# Mutating an antibody Fv against a predicted redox protein from Bacillota

The target is a predicted redox protein from Bacillota: MDKTVDARGLLCPEPVLLTKKAIEKEKGGTIRVLVDNNAARENVTRLAKSLGWNITITTREDEYEIVLTK

The starting Fv, with heavy (HC) and light (LC) chains each numbered sequentially: VH: QVQLVESGGGVVRPGRSLRLSCAASGFTFSSSYMNWVRQAPGKGLEWVAYISSRRGKKYYRDSVKGRFTISRDDSKNTLYLQMNSLRTEDTAVYYCARSSPLETESGNVTYAMGVWGLGTTVTVSS VL: DIVMTQSPLSLSVTPGEPASISCRSSQSLLESIGNNFLDWYLQKPGHSPQLLIYLVSNRFSGVPDRFSGSGSGTEYTLKISRVEAEDVGVYYCMQLLHPPYTFGQGTKLEIK

A model of the two together, with the target as the first chain:
């Protein structure tokens, strides 16, 4: 477990921008992204898939934990 | 059906405090990001702050940070703006606005301020 | 802070003729997955602001198709193909890329 990106309380596009920054820095391993809205979940997922990461999403109430692995 | 109604505006002297309220109805308030936007007399729109859903994170424009506090009570479907240390440049109509979920033509979801209140007037003068 | 600059600041149009309003941002509003975070609002005289267009070109519910938006990067345009009397008011562009969110100065549209 290398990096956590806490993007809760942020609307698009901020969660995607923070996630992209973390992906570029880590290059591989595990990145956990926390978001609290559907648009952020969908957009982070789309970004990560386009960059070749595997994705697992856990939902708790109205929050999402998006685990990226490569 | 979807409605936002602001209250709590008034005339006060510099250095005093006011608390604005925004009563919400017709949508799920607890899952909504909410904004305050103000407009000085004869001037343009100025974003003040937002609060994320349920006891969420708060963001402010620099000129009000430390003086204003945005908050919410989800049990009352009410958004608040506590304004302390008021200055003459805070004189404005204050609007609350909901960051509404919207679909784009490509089917993606985004957010924009699709629902606005009627505004409440704050006048700060000596 | 991202500065939004509108032109013109005031515009007088004969009914039935087109109108065009420009908005320039101090930095690109384009983000990495291809969206430009620019909205348009209208404030009619004596009313609250209302959303017209979101993400450059998407018309909000109830907005007539004579309104259209275009642009990318730092340059954006709102067009009204045939101005009607009900279009009178002040038009604002707004960036939503980064807090603090910022509006342009406004463009007042009047009927000749």

All structures and binding effects here are computed, so experiments might tell a different story.

## HC p.Tyr50Thr

The predicted effect of HC p.Tyr50Thr, in CDR-H2, is negative. Neither the starting Fv nor this mutant can be placed reliably on the target, so there are no contacts to explain it. Threonine keeps a hydroxyl but gives up the ring and most of the reach, either of which may matter. The starting design remains the running best.

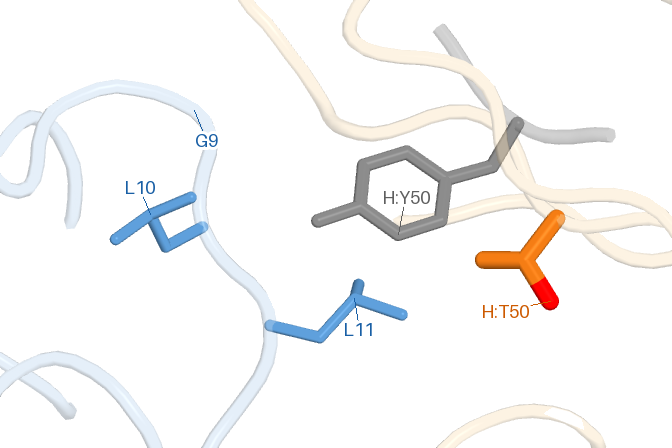
HC p.Tyr50Thr, with the old side chain in gray, the new one in orange, and target Gly9, Leu10 and Leu11 in blue. Throughout, dashed lines are the polar contacts of just the one model drawn; the text follows the consensus of the predictions, so the two can differ.

## HC p.Tyr33Lys

In CDR-H1, HC p.Tyr33Lys is predicted to impair binding. The binding mode is still uncertain, so we have only the chemistry to go on: a flat ring with a hydroxyl becomes a flexible, positively charged chain, which may be a poorer match for the surface it meets. The tyrosine stays.

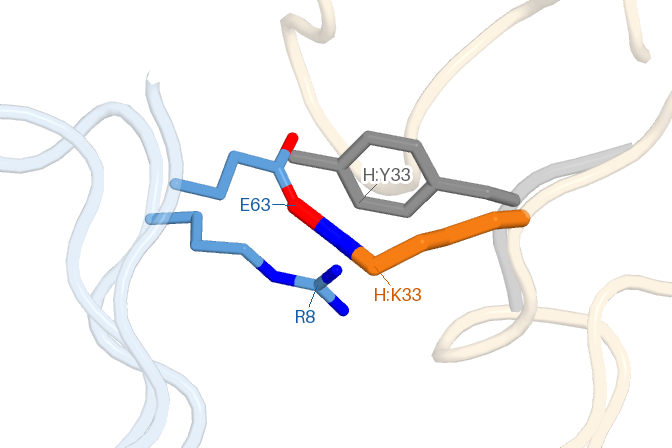
HC p.Tyr33Lys with target Arg8 and Glu63, the old binder superimposed on the new pose.

## LC p.Phe37Ile

The CDR-L1 mutant LC p.Phe37Ile comes out behind in the prediction. Both side chains are hydrophobic, which suggests that size or shape matters here, isoleucine being shorter and branched near the backbone. Without a dependable pose for either version, that remains a guess. The mutation is dropped.

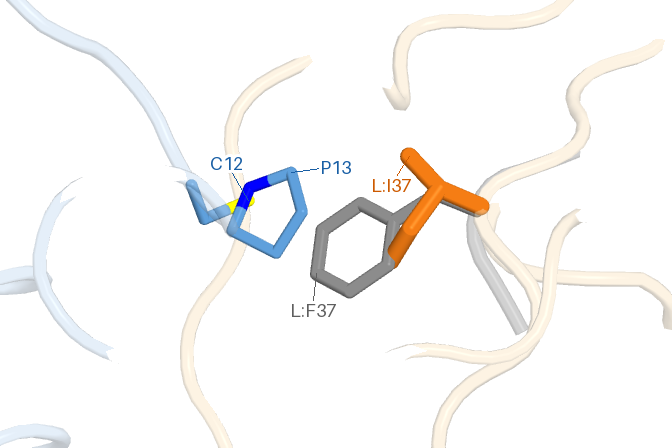
LC p.Phe37Ile, shown with target Cys12 and Pro13.

## LC p.Ile33Tyr

With LC p.Ile33Tyr, also in CDR-L1, predicted binding is essentially unchanged. The Fv still has no well-defined orientation, so we cannot tell whether the larger, more polar side chain makes no difference or has offsetting effects. The running best keeps its isoleucine.

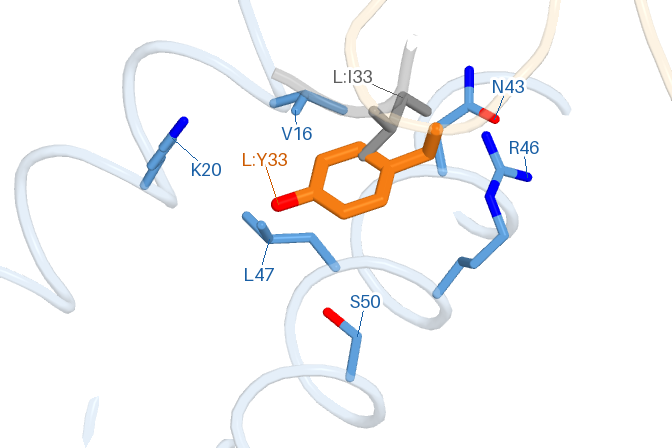
LC p.Ile33Tyr amid target Val16, Lys20, Asn43, Arg46, Leu47 and Ser50.

## LC p.Glu31Gln

LC p.Glu31Gln is predicted to diminish binding. This CDR-L1 mutation removes a negative charge while nearly preserving shape. The complex is too uncertain, before and after, to say whether the cost comes from losing the carboxylate or introducing the amide. Glutamate is retained.

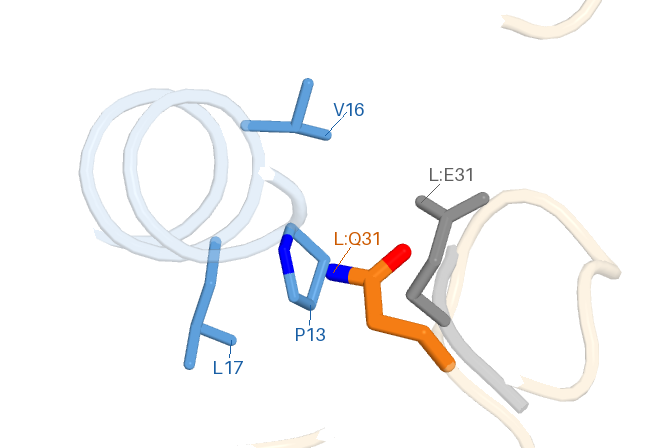
LC p.Glu31Gln alongside target Pro13, Val16 and Leu17.

## HC p.Pro101Glu

In CDR-H3, HC p.Pro101Glu is predicted to boost binding. The Fv now settles into a credible pose, in which HC Glu101 lies against target Asn38 and hydrogen-bonds to it. A carboxylate is a good acceptor for an asparagine amide, and removing proline may also let the loop adopt a more suitable conformation. The mutant does not separate these effects. It becomes the running best.

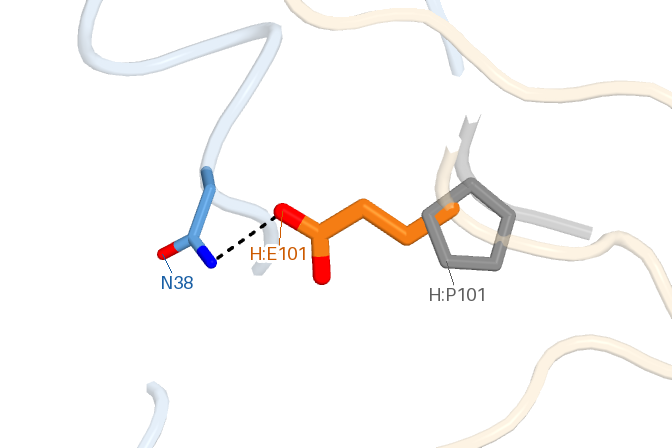
HC p.Pro101Glu next to target Asn38.

## LC p.Phe37Tyr

Predicted binding is improved by LC p.Phe37Tyr. Either ring rests on target Cys12 and Pro13, so the contacts do not account for the gain. The added hydroxyl may suit a partly polar environment or help position the ring, although it has no evident hydrogen bond to the target. LC Tyr37 joins HC Glu101 in the running best.

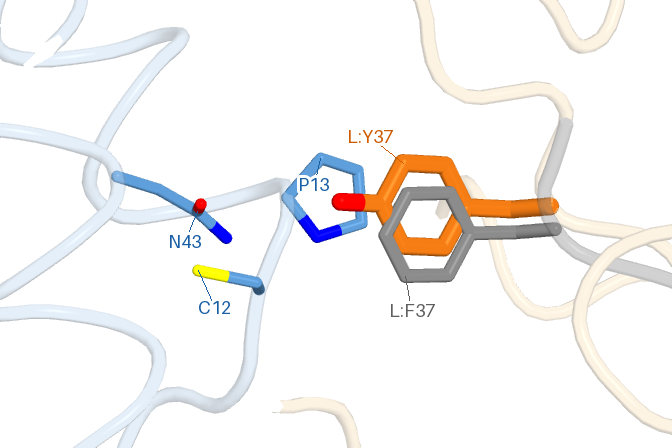
LC p.Phe37Tyr with target Cys12, Pro13 and Asn43.

## HC p.Arg54Asp

The CDR-H2 mutation HC p.Arg54Asp has a strongly negative predicted effect. In the running best, the arginine lies against target Asp62 and forms a salt bridge with it. With aspartate, the whole complex loses its defined pose. The likely reason is that charge reversal turns an attraction into a repulsion between two carboxylates. The arginine is kept.

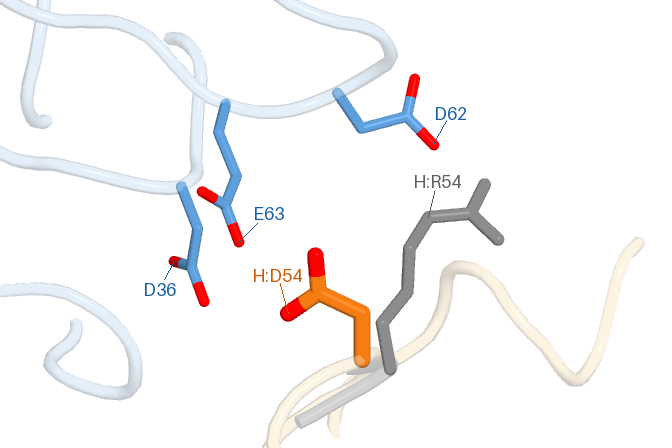
HC p.Arg54Asp, drawn with target Asp36, Asp62 and Glu63.

## LC p.Ile33Leu

LC p.Ile33Leu comes out ahead in the prediction. Both isomers touch the same helical residues of the target, Val16, Asn43 and Leu47, so there is no new partner to credit. Moving the branch one carbon outward plausibly gives a better fit to this largely nonpolar patch, something the bulkier tyrosine did not offer in the starting design. The leucine is carried forward.

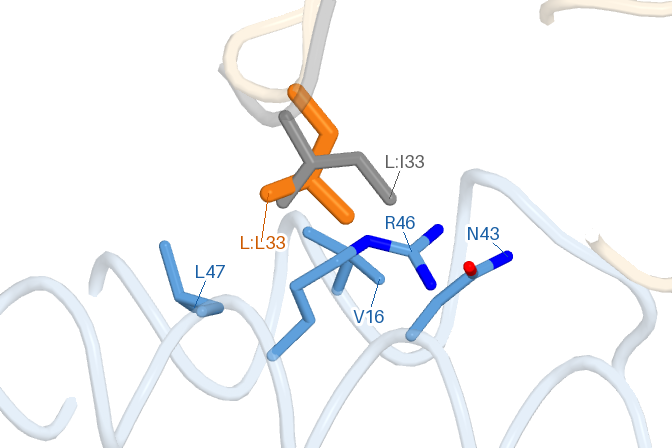
LC p.Ile33Leu among target Val16, Asn43, Arg46 and Leu47.

## HC p.Ser100Asp

Predicted binding is reduced by HC p.Ser100Asp in CDR-H3. Neither residue touches the target consistently, but others in the loop change their contacts. HC Val109 gains a backbone hydrogen bond to target Asn43 while losing its packing against target Glu42, and HC Tyr111 loses its hydrogen bond to the backbone of target Asn38. The new charge probably acts indirectly by shifting the loop. Serine stays.

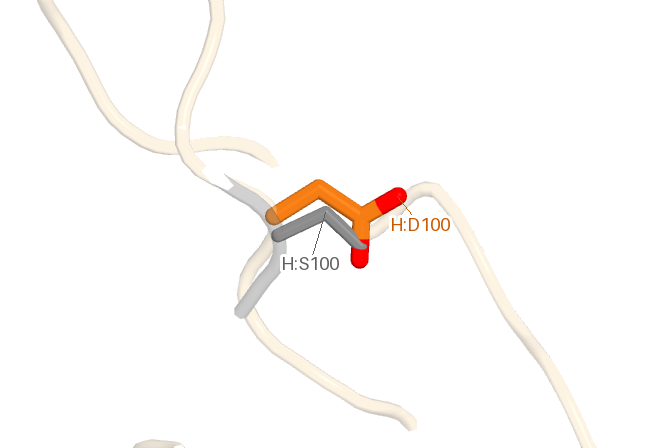
HC p.Ser100Asp, with no target residue near enough to be drawn.

## LC p.Tyr37Phe

The reversion LC p.Tyr37Phe comes out far behind in the prediction. The ring still covers target Cys12 and Pro13, yet the hydrogen bond from HC Tyr111 to the backbone of target Asn38 disappears. This suggests that the hydroxyl helps organize the binding site across the two chains. The loss exceeds the earlier gain, perhaps because LC Leu33 is now present. The running best keeps the tyrosine.

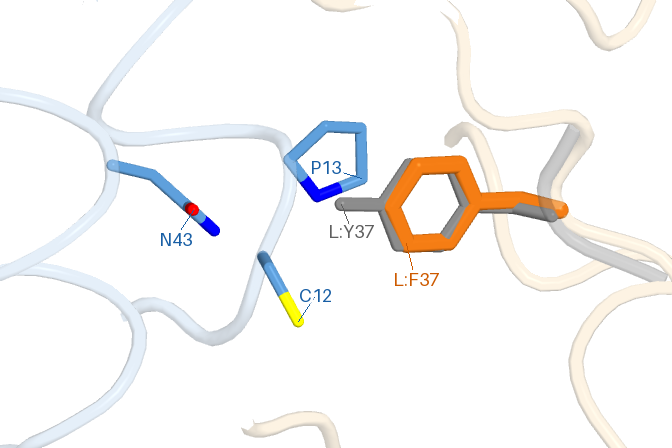
LC p.Tyr37Phe beside target Cys12, Pro13 and Asn43.

## HC p.Asn108Tyr

HC p.Asn108Tyr, in CDR-H3, is predicted to impair binding severely. The asparagine hydrogen-bonds to target Arg46, whereas the tyrosine only leans against it, and neighboring HC Val109 comes away from target Glu42. Rings often pair well with arginine, but this helix face seems to prefer a compact polar group that leaves the adjacent packing intact. The mutation is discarded.

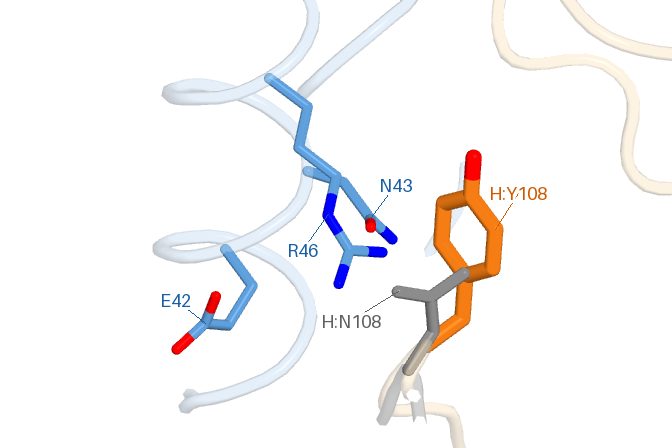
HC p.Asn108Tyr with target Glu42, Asn43 and Arg46.

## LC p.Tyr37Leu

For LC p.Tyr37Leu, the predicted effect is negative. Leucine reaches target Pro13 but not Cys12, and LC Leu97 in CDR-L3 loses its own contact with target Pro13. Thinner packing is a reasonable explanation, though a ring alone cannot be the requirement, since phenylalanine costs even more in this background. Ring and hydroxyl appear to work together, and tyrosine remains.

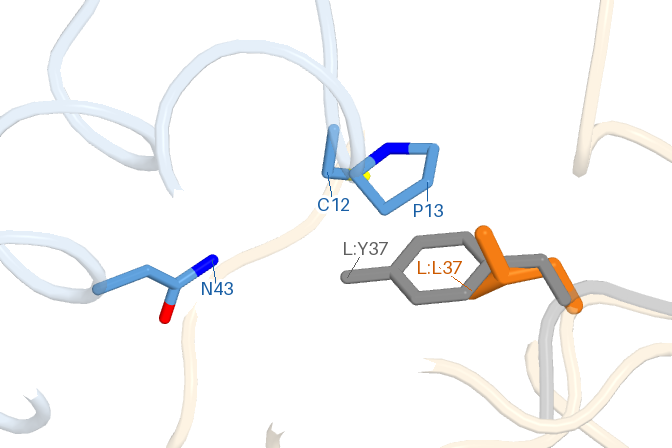
LC p.Tyr37Leu, shown with target Cys12, Pro13 and Asn43.

## LC p.Glu31Ile

LC p.Glu31Ile leaves predicted binding about the same. Either side chain sits against target Pro13. New packing appears elsewhere, between HC Asn108 and target Glu42 and between HC Val109 and target Asn38, without a net benefit. The charge seems dispensable in this background, so the earlier glutamine result is hard to blame on charge alone. The running best stays as it is.

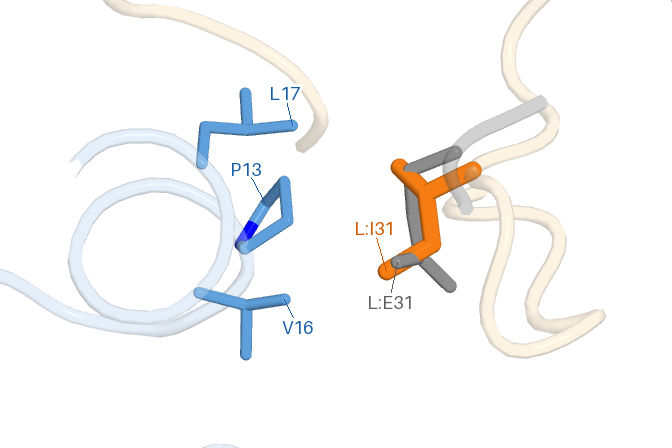
LC p.Glu31Ile near target Pro13, Val16 and Leu17.

## HC p.Arg55Tyr

In CDR-H2, HC p.Arg55Tyr is predicted to diminish binding. The arginine contacts target Arg8 and Glu63, sitting close to the like charge of the first while forming a salt bridge with the second. Tyrosine touches both, hydrogen-bonds to both and removes the repulsion. Even so, the salt bridge is apparently worth more, and the arginine is retained.

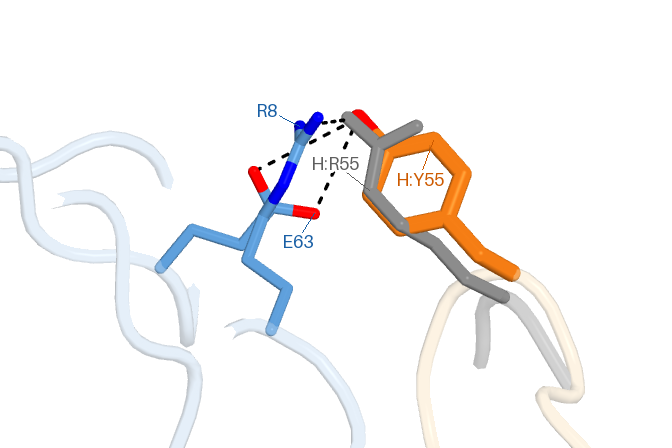
HC p.Arg55Tyr together with target Arg8 and Glu63.

## LC p.Ser32Pro

In CDR-L1, LC p.Ser32Pro is predicted to improve binding. Serine touches only target Lys20, while proline extends the contact to Val16 and Leu17 on the same helix. Its nonpolar ring suits those side chains, and its restricted backbone may also steady the loop beside LC Leu33. This mutant becomes the running best.

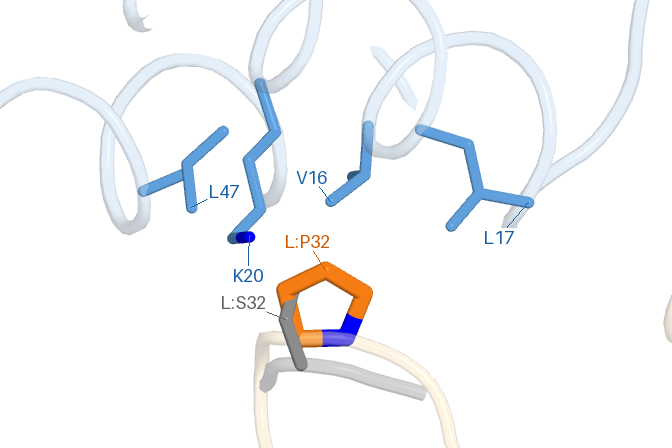
LC p.Ser32Pro with target Val16, Leu17, Lys20 and Leu47.

## The design with HC p.Pro101Glu and LC p.Ser32Pro, p.Ile33Leu and p.Phe37Tyr

The best design overall carries these four mutations: VH: QVQLVESGGGVVRPGRSLRLSCAASGFTFSSSYMNWVRQAPGKGLEWVAYISSRRGKKYYRDSVKGRFTISRDDSKNTLYLQMNSLRTEDTAVYYCARSSELETESGNVTYAMGVWGLGTTVTVSS VL: DIVMTQSPLSLSVTPGEPASISCRSSQSLLEPLGNNYLDWYLQKPGHSPQLLIYLVSNRFSGVPDRFSGSGSGTEYTLKISRVEAEDVGVYYCMQLLHPPYTFGQGTKLEIK

It comes out far ahead of the starting Fv in the prediction, and its interface is modelled with confidence.

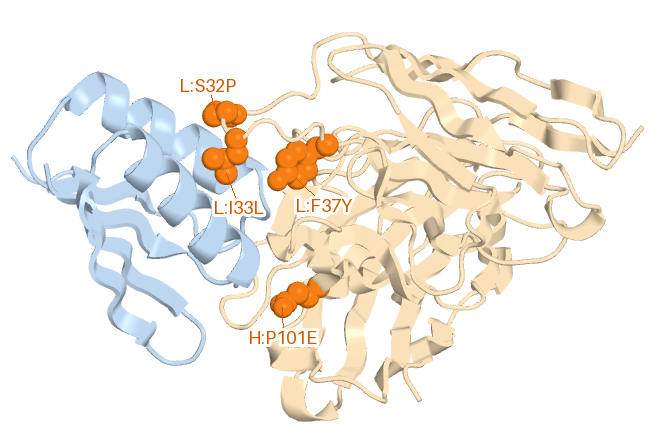
The whole final complex, with the target in pale blue, the binder in pale orange and the side chains that differ from the start as orange spheres.

## What this target wants from a binder

Along the target loop from Arg8 to Leu11, the predictions favor tyrosines. HC Tyr33 lies across the loop, hydrogen-bonding to the backbone of target Gly9 and Leu10 and also to target Asp36, while HC Tyr50 bonds to the Gly9 backbone. In hindsight, these roles may explain why lysine and threonine fare poorly. HC Ser52 and HC Tyr59, neither of them varied, add packing.

For the acidic residues nearby, the predictions favor long, basic side chains. HC Arg54 pairs with target Asp62, HC Arg55 with target Glu63, and the untested HC Lys57 with target Asp6.

On the target helix running from Asn38, the preference is for well-placed hydrogen bonds: HC Glu101 to Asn38, HC Tyr111 to that residue's backbone, and a compact HC Asn108 to Arg46. Between them, HC Val109 rests on target Ala39 and Glu42.

The light chain mainly supplies shape. The predictions favor proline at LC 32 and leucine at LC 33 against the patch around target Val16, Leu17 and Leu47, and specifically tyrosine at LC 37 over target Cys12 and Pro13. LC Leu97, His98 and Pro99 complete the contact around target Pro13 and Glu14, and LC 31 accepts either glutamate or isoleucine.

The predictions argue most strongly against an acid at HC 54, a bulky ring at HC 108 and removal of the hydroxyl at LC 37. They also disfavor giving up the salt bridge at HC 55, or placing aspartate at HC 100, where a side chain with no lasting target contact of its own can still disturb those of its loop.